A phenylalanine sits on a helix of this target, a RelE family toxin from Abiotrophia, with lysines nearby and a strand running alongside. The binder was an antibody Fv, numbered here sequentially along each chain. The binding effects and structures described below were computed, not measured.

Target: MRQIQYSKDAFKFLKKQSKQDSARIISAIERKLPDEDDGPLIGHPPFRKLRVGNFRVIYVNNDVIEIVNIGNRGEIYRRIP

Starting design: VH: QVQLVQSGAEVKKPGSSVKVSCKASGGTFGISAASWVRQAPGQGLEWMGWILIFIDLINYAQKFQGRVIITADESSNTAYMELNSLKSEDTAVYYCAKPDLNGEWWDIRELASRLEIWGQGTMVTVSS VL: DIVLTQTPLSLPVSLGDQASISCRSSQSVVYSNGEQYLHWYLQKPGQSPKLLIYKVSNRFSGVPDRFSGSGSGTDFTLKISRVEAEDLGVYFCSQLDYSLTVTFGAGTKLELK

The predicted pose of the binder on its target:
Amino acid sequence: MRQIQYSKDAFKFLKKQSKQDSARIISAIERKLPDEDDGPLIGHPPFRKLRVGNFRVIYVNNDVIEIVNIGNRGEIYRRIP
Amino acid sequence: QVQLVQSGAEVKKPGSSVKVSCKASGGTFGISAASWVRQAPGQGLEWMGWILIFIDLINYAQKFQGRVIITADESSNTAYMELNSLKSEDTAVYYCAKPDLNGEWWDIRELASRLEIWGQGTMVTVSS
Amino acid sequence: DIVLTQTPLSLPVSLGDQASISCRSSQSVVYSNGEQYLHWYLQKPGQSPKLLIYKVSNRFSGVPDRFSGSGSGTDFTLKISRVEAEDLGVYFCSQLDYSLTVTFGAGTKLELK
Repeated sequence: MRQIQYSKDAFKFLKKQSKQDSARIISAIERKLPDEDDGPLIGHPPFRKLRVGNFRVIYVNNDVIEIVNIGNRGEIYRRIP
Repeated sequence: QVQLVQSGAEVKKPGSSVKVSCKASGGTFGISAASWVRQAPGQGLEWMGWILIFIDLINYAQKFQGRVIITADESSNTAYMELNSLKSEDTAVYYCAKPDLNGEWWDIRELASRLEIWGQGTMVTVSS
Repeated sequence: DIVLTQTPLSLPVSLGDQASISCRSSQSVVYSNGEQYLHWYLQKPGQSPKLLIYKVSNRFSGVPDRFSGSGSGTDFTLKISRVEAEDLGVYFCSQLDYSLTVTFGAGTKLELK
């Protein structure tokens, strides 16, 4: 059982979204991870993904759940560290 | 190193509104929250709500939903709490508080609940 | 909402005594991430509250090691191994639930006999 932590880049993305979209993304992260995700980010271990509508959450499942970045569906590969 | 400085005491009539300010001094809010907690004379602590200032995400206690407005102005490092339709039972000291979590990673639940830095409190008296 | 019940409401002590304060929640405070966001505060007379213990058992910076927190699920305890005059005041527990709402216990007043 693990703590969920957000990077500065994840928060920068959330800042750019509407309040409703930010709330929906955070709710999905806090309710679903790590048990209900959308699998590994293909070709980019150790990253995993969670889909929230047109948004994609990139995370790593370590001792803590690290929310590395968040992006739109078409932009997700540009947000990989 | 950061201090929270609140606006001065206020005396209000029932049915009016009050807006309390909470300014971060000696730094900025940064990636942080401002939480509002009140304490009626001789009573315990009562949470009113918080705002995640960086992303402007707000949560209110159900008791205050519809009467309270929590806002922040990131450029002035100031958070605000406005309470409308005041009643005598709203007589209390109103505190703002925040976490002081630094680093590269933040837990939203710690931001919303871990009240490390407290303002001095603002006495609001509601009397006819 | 989760209700936090503190016992006792008043705890008379002599300086040097051990003290033990209970906080019980109406529901488990363990949520999907496995953490327990249960915190303890001390409010000295005429002062703002101060954080003592965060997430059940972690002492906040500058808090003496005579303070310890423990518990899990619904039952939590704050212990003071040897009460000093500066420890007198009202102790509050708080919790954060999965909907990100906060509640406080009613407080326990630690006072001299």

At the start, the heavy chain's CDR-H3 lay against the target's strand around Tyr6, CDR-H2 covered Phe11 and its helix, and the light chain reached toward the N-terminus.

The first mutant combined heavy I31F and D107N. Ile31 had rested against the target's Lys8 and Phe11, and Asp107 had hydrogen-bonded to its Gln3. The predicted outcome was a much less stable complex. No reliable pose emerged, and the two replacements could not be judged separately.

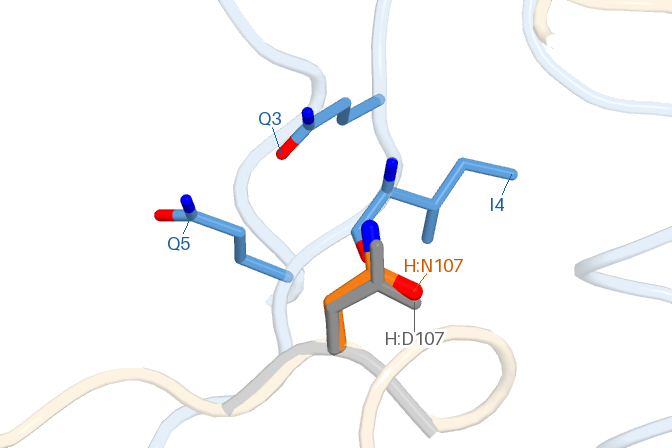
Heavy D107N near the target's Gln3, Ile4 and Gln5, with the old side chain gray, the new one orange and target residues blue. The close-ups each come from a single predicted structure, whose polar contacts are dashed; only those that persist from model to model count as bonds in the text.

Heavy D107H put a ring in place of that same Gln3 partner. Were the binder to take it on, the expected result would be a loss of binding. The model could not place this mutant with confidence. Histidine may have been too bulky to sit beside the strand.

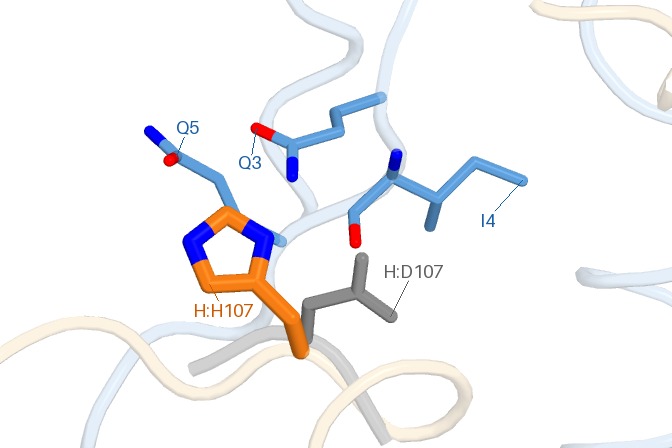
Heavy D107H beside the target's Gln3, Ile4 and Gln5.

Heavy D107L exchanged the aspartate at Gln3 for a hydrophobic side chain. As a result, much predicted affinity was lost. The pose was again uncertain, though leucine plausibly made a poor neighbor for polar glutamines.

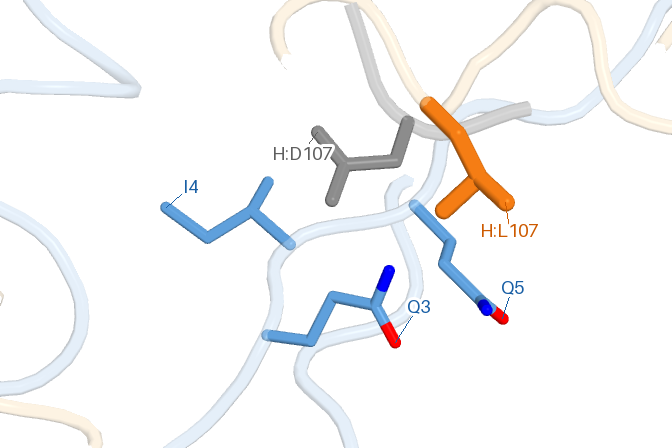
Heavy D107L, laid onto the earlier design's pose, with the target's Gln3, Ile4 and Gln5.

Heavy D107S shortened the side chain facing Gln3 and removed its charge. In terms of predicted binding, this was a large improvement, and it became the working design. Ser107 only grazed target residues 3 to 5, but the pose shifted. Heavy Ile55 reached the target's Ser22 and Ile26, and heavy Glu104 made a backbone hydrogen bond with Lys8, while some packing on the lysines was lost. A small polar residue probably let the loop settle where larger ones could not.

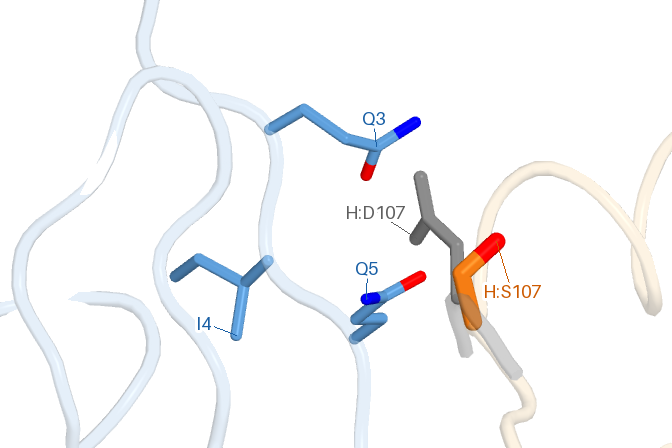
Heavy D107S next to the target's Gln3, Ile4 and Gln5.

Heavy W106Y replaced a tryptophan that hydrogen-bonded to the backbone of the target's Tyr6 and Ser7 and nestled against Tyr6, Phe11 and Leu14. The computed outcome was a strongly destabilized complex. Tyrosine kept the backbone-to-backbone bond with Tyr6 and touched Lys8 and Phe11, but lost the side-chain hydrogen bonds and Leu14. The pose moved, undoing the new Ile55 and Glu104 contacts. A single ring seemed to fill this space less well.

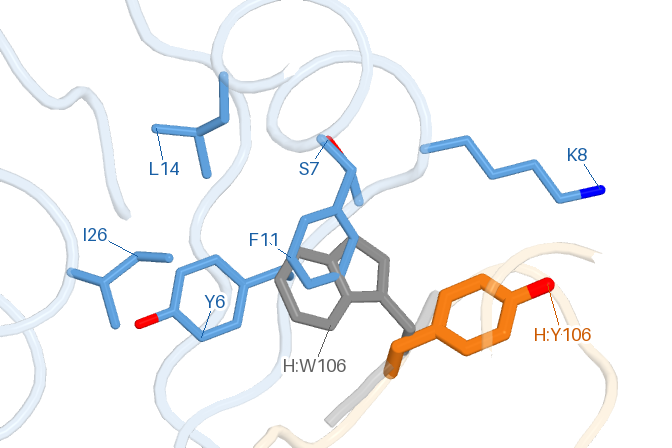
Heavy W106Y among the target's Tyr6, Ser7, Lys8, Phe11, Leu14 and Ile26.

Light Y37F removed the hydroxyl from a CDR-L1 tyrosine that hydrogen-bonded to the target's Gln3. The model predicted an improvement in binding, and the replacement was carried forward. Phe37 only brushed Gln3, while light Asn33 gained contact with the target's Asp63. These contacts did not clearly explain the gain.

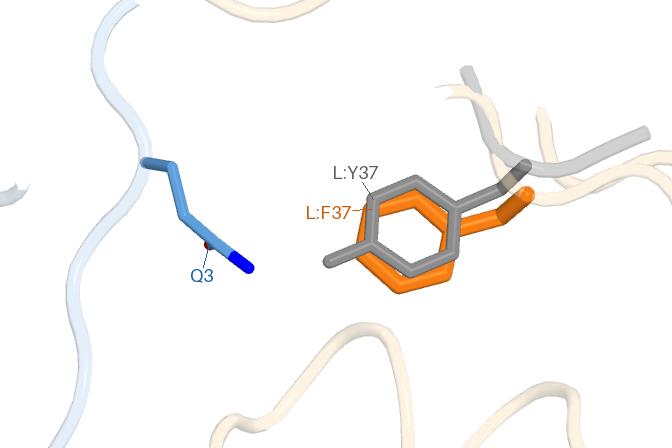
Light Y37F beside the target's Gln3.

Light Y98F made the same exchange in CDR-L3, where the ring leaned on the target's Met1. Predicted affinity was neither gained nor lost, and the working design stayed as it was. Phenylalanine kept the contact, suggesting that the hydroxyl added little, while light Ser32 traded Arg2 and Asp63 for Met1.

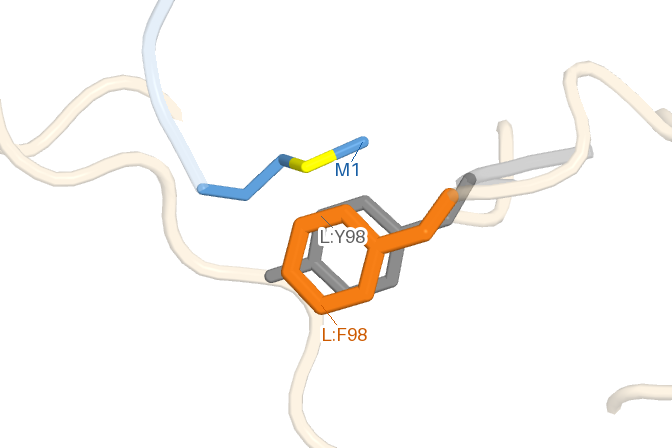
Light Y98F against the target's Met1.

Heavy W106Y was then tried with light Phe37 in place, the tryptophan still touching Tyr6, Ser7, Phe11 and Leu14. In modelled binding, it was about level with the working design, and it was not kept. Tyrosine gave up the same contacts as before, but without a marked shift in pose. Its cost apparently depended on the surrounding design.

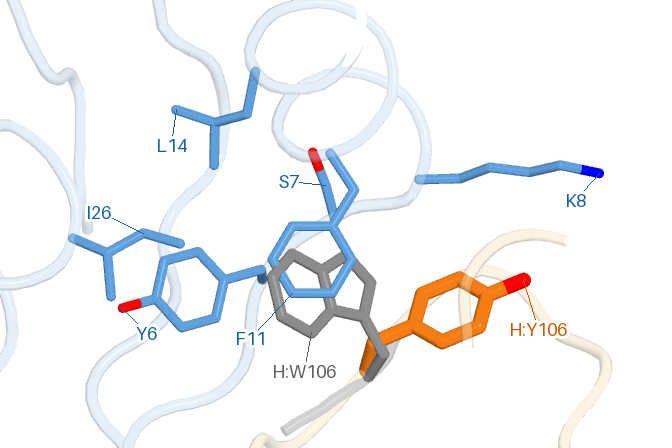
Heavy W106Y with the target's Tyr6, Ser7, Lys8, Phe11, Leu14 and Ile26.

Heavy L101Y enlarged a CDR-H3 residue that had no consistent contact with the target. The predicted stability of the complex was essentially unchanged, and leucine stayed. Tyrosine found no steady partner either, so its extra surface probably went unused.

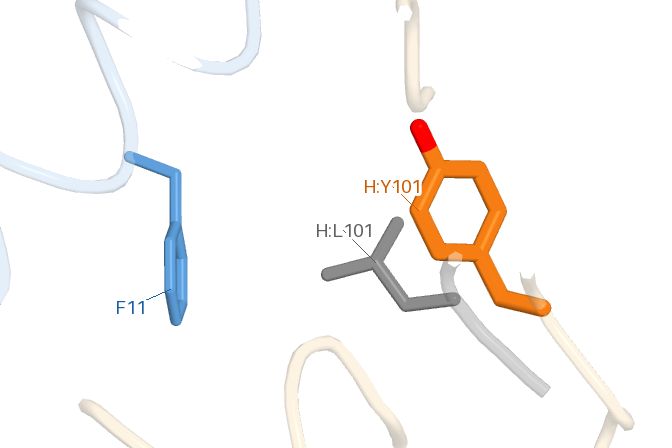
Heavy L101Y and the target's Phe11.

Another mutant paired heavy W105F with light Y31F. Trp105 had spread across the target's Gln5, Tyr6, Ser7, Glu66 and Val68, and Tyr31 had touched Met1 and Gln3. Were the binder to adopt both, the expected result would be a large loss of binding. Phe105 no longer reached Val68, Phe31 lost its hold on the target, and the pose shifted. Either replacement could have been responsible.

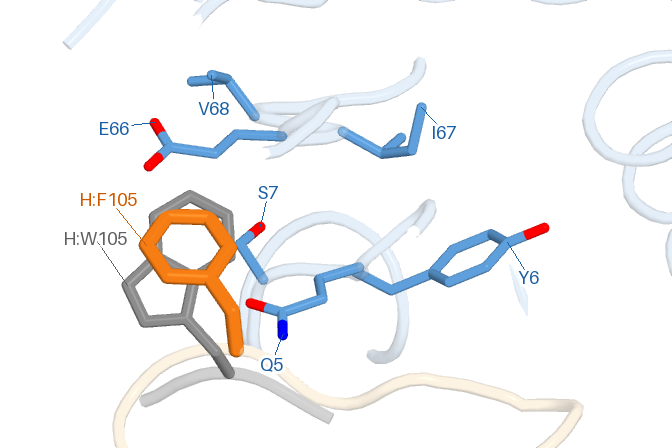
Heavy W105F by the target's Gln5, Tyr6, Ser7, Glu66, Ile67 and Val68.

Heavy I53D came together with light Y98F. Ile53, in CDR-H2, had made a hydrogen bond from its backbone to the target's Lys19, and Tyr98 had rested on Met1. Predicted affinity rose, and both replacements entered the working design. Asp53 formed a salt bridge with Lys19, and Phe98 stayed on Met1. Heavy Phe29, Ser32 and Leu101 also picked up the target's Phe11, Lys15 and Lys8, respectively. Since Y98F alone had been neutral, the likely source was the acid placed beside this lysine-rich helix.

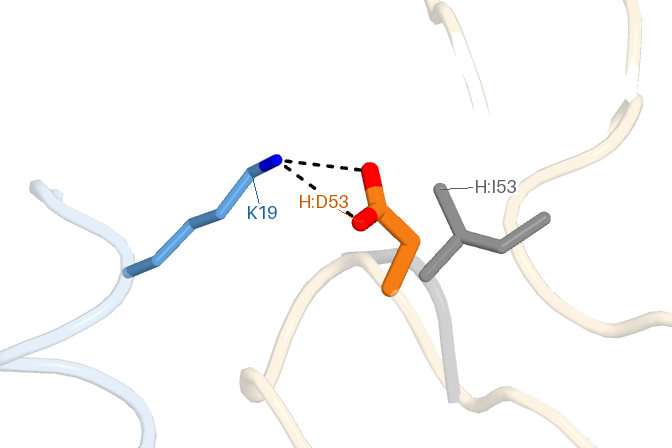
Heavy I53D facing the target's Lys19.

Heavy L101V trimmed the leucine whose backbone now hydrogen-bonded to the target's Lys8. In computed binding, it was neither a gain nor a loss, and it was set aside. Valine made no lasting contact, which suggested that this bond was dispensable.

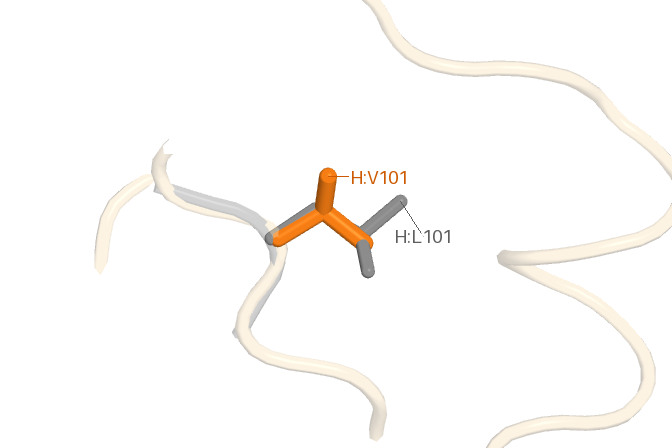
Heavy L101V, with no target residue close enough to be drawn.

Heavy E104Q neutralized a glutamate that was bonded backbone to backbone with the target's Lys8. The predicted outcome was an equally stable complex, and glutamate was retained. Glutamine made the same bond, presumably because it needed no side-chain charge.

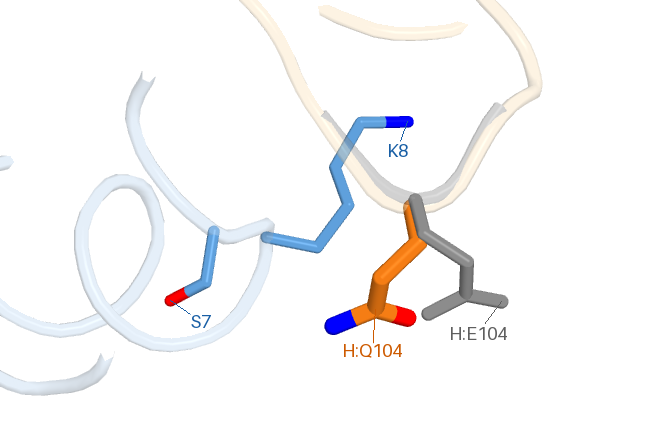
Heavy E104Q near the target's Ser7 and Lys8.

Heavy T28S took a methyl group from a CDR-H1 residue that just skimmed the target's Lys8. No real change in binding was predicted, and threonine stayed. Serine was similarly peripheral, and the Leu101 bond to Lys8 vanished again at no apparent cost.

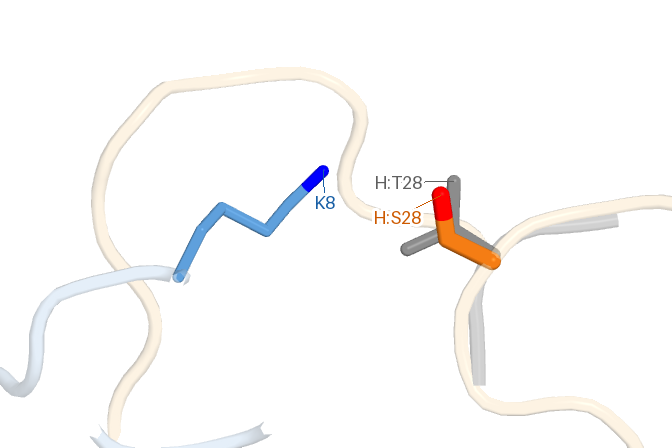
Heavy T28S near the target's Lys8.

Heavy W106Y returned on the design carrying Asp53, where the tryptophan still held Tyr6, Ser7, Phe11 and Leu14. As a result, predicted affinity fell sharply. Tyrosine again lost Leu14 and the side-chain hydrogen bonds, and heavy Ser32 and Glu74 let go of the target's Lys15. The indole seemed to be the more dependable fit, although one background had tolerated its removal.

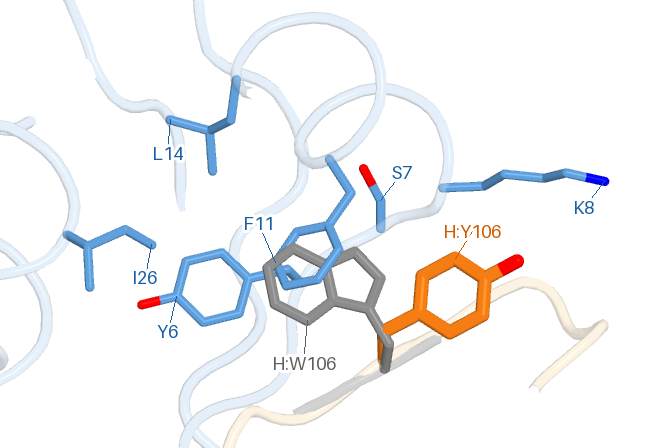
Heavy W106Y amid the target's Tyr6, Ser7, Lys8, Phe11, Leu14 and Ile26.

Heavy W105S and W106Y together replaced both tryptophans, one lying across the target's strands out to Val68 and the other reaching Phe11 and Leu14. In terms of predicted binding, this was a long step backward. Ser105 scarcely met the strand, and Tyr106 kept only its backbone bond with Tyr6. Lost aromatic packing was the likely cause, but W106Y alone had already been very costly here, so the share due to W105S was unclear.

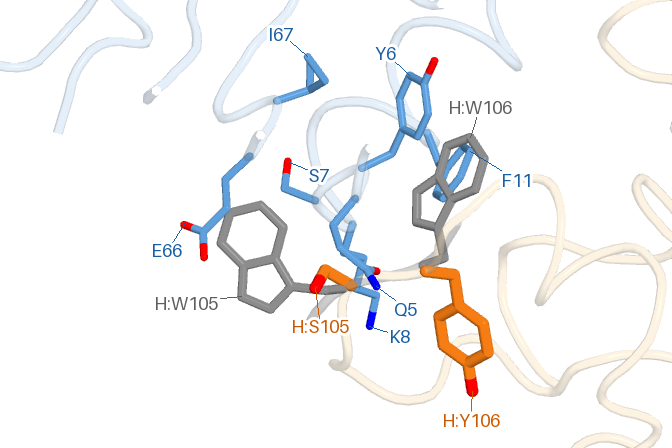
Heavy W105S and W106Y with the target's Gln5, Tyr6, Ser7, Lys8, Phe11, Glu66 and Ile67.

The best design overall carried heavy I53D and D107S with light Y37F and Y98F. It was predicted to bind far better than the start, with a confidently modelled interface.

Final design: VH: QVQLVQSGAEVKKPGSSVKVSCKASGGTFGISAASWVRQAPGQGLEWMGWILDFIDLINYAQKFQGRVIITADESSNTAYMELNSLKSEDTAVYYCAKPDLNGEWWSIRELASRLEIWGQGTMVTVSS VL: DIVLTQTPLSLPVSLGDQASISCRSSQSVVYSNGEQFLHWYLQKPGQSPKLLIYKVSNRFSGVPDRFSGSGSGTDFTLKISRVEAEDLGVYFCSQLDFSLTVTFGAGTKLELK

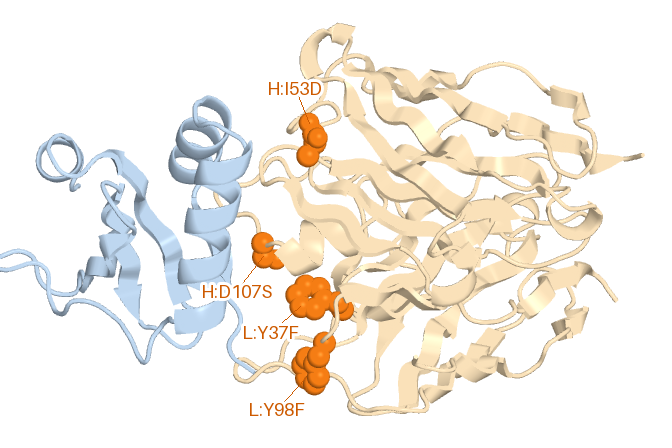
The final complex, with the target pale blue, the binder pale orange and the side chains that differ from the start as orange spheres.

For this target, the predictions favored a CDR-H3 that paired with the backbone at Tyr6 and Lys8. Tryptophan suited heavy 106, where it both hydrogen-bonded to the strand and reached Phe11 and Leu14. Trp105 covered the strands out to Val68, though it was never replaced alone. Heavy 107 did best with a small polar serine, which hydrogen-bonded to Gln3 in the final model.

Along the helix, the predictions favored an acid at heavy 53 for Lys19. Heavy Phe54 and Ile55 supplied hydrophobic packing, and heavy Glu74 and Arg109 made salt bridges with the target's Lys15 and Glu30. In the light chain, phenylalanine was preferred at 37, and either ring served at 98. The replacements tried at heavy 28, 101 and 104 made little difference. The models argued against histidine or leucine at heavy 107, and against shrinking the pair of tryptophans beside it.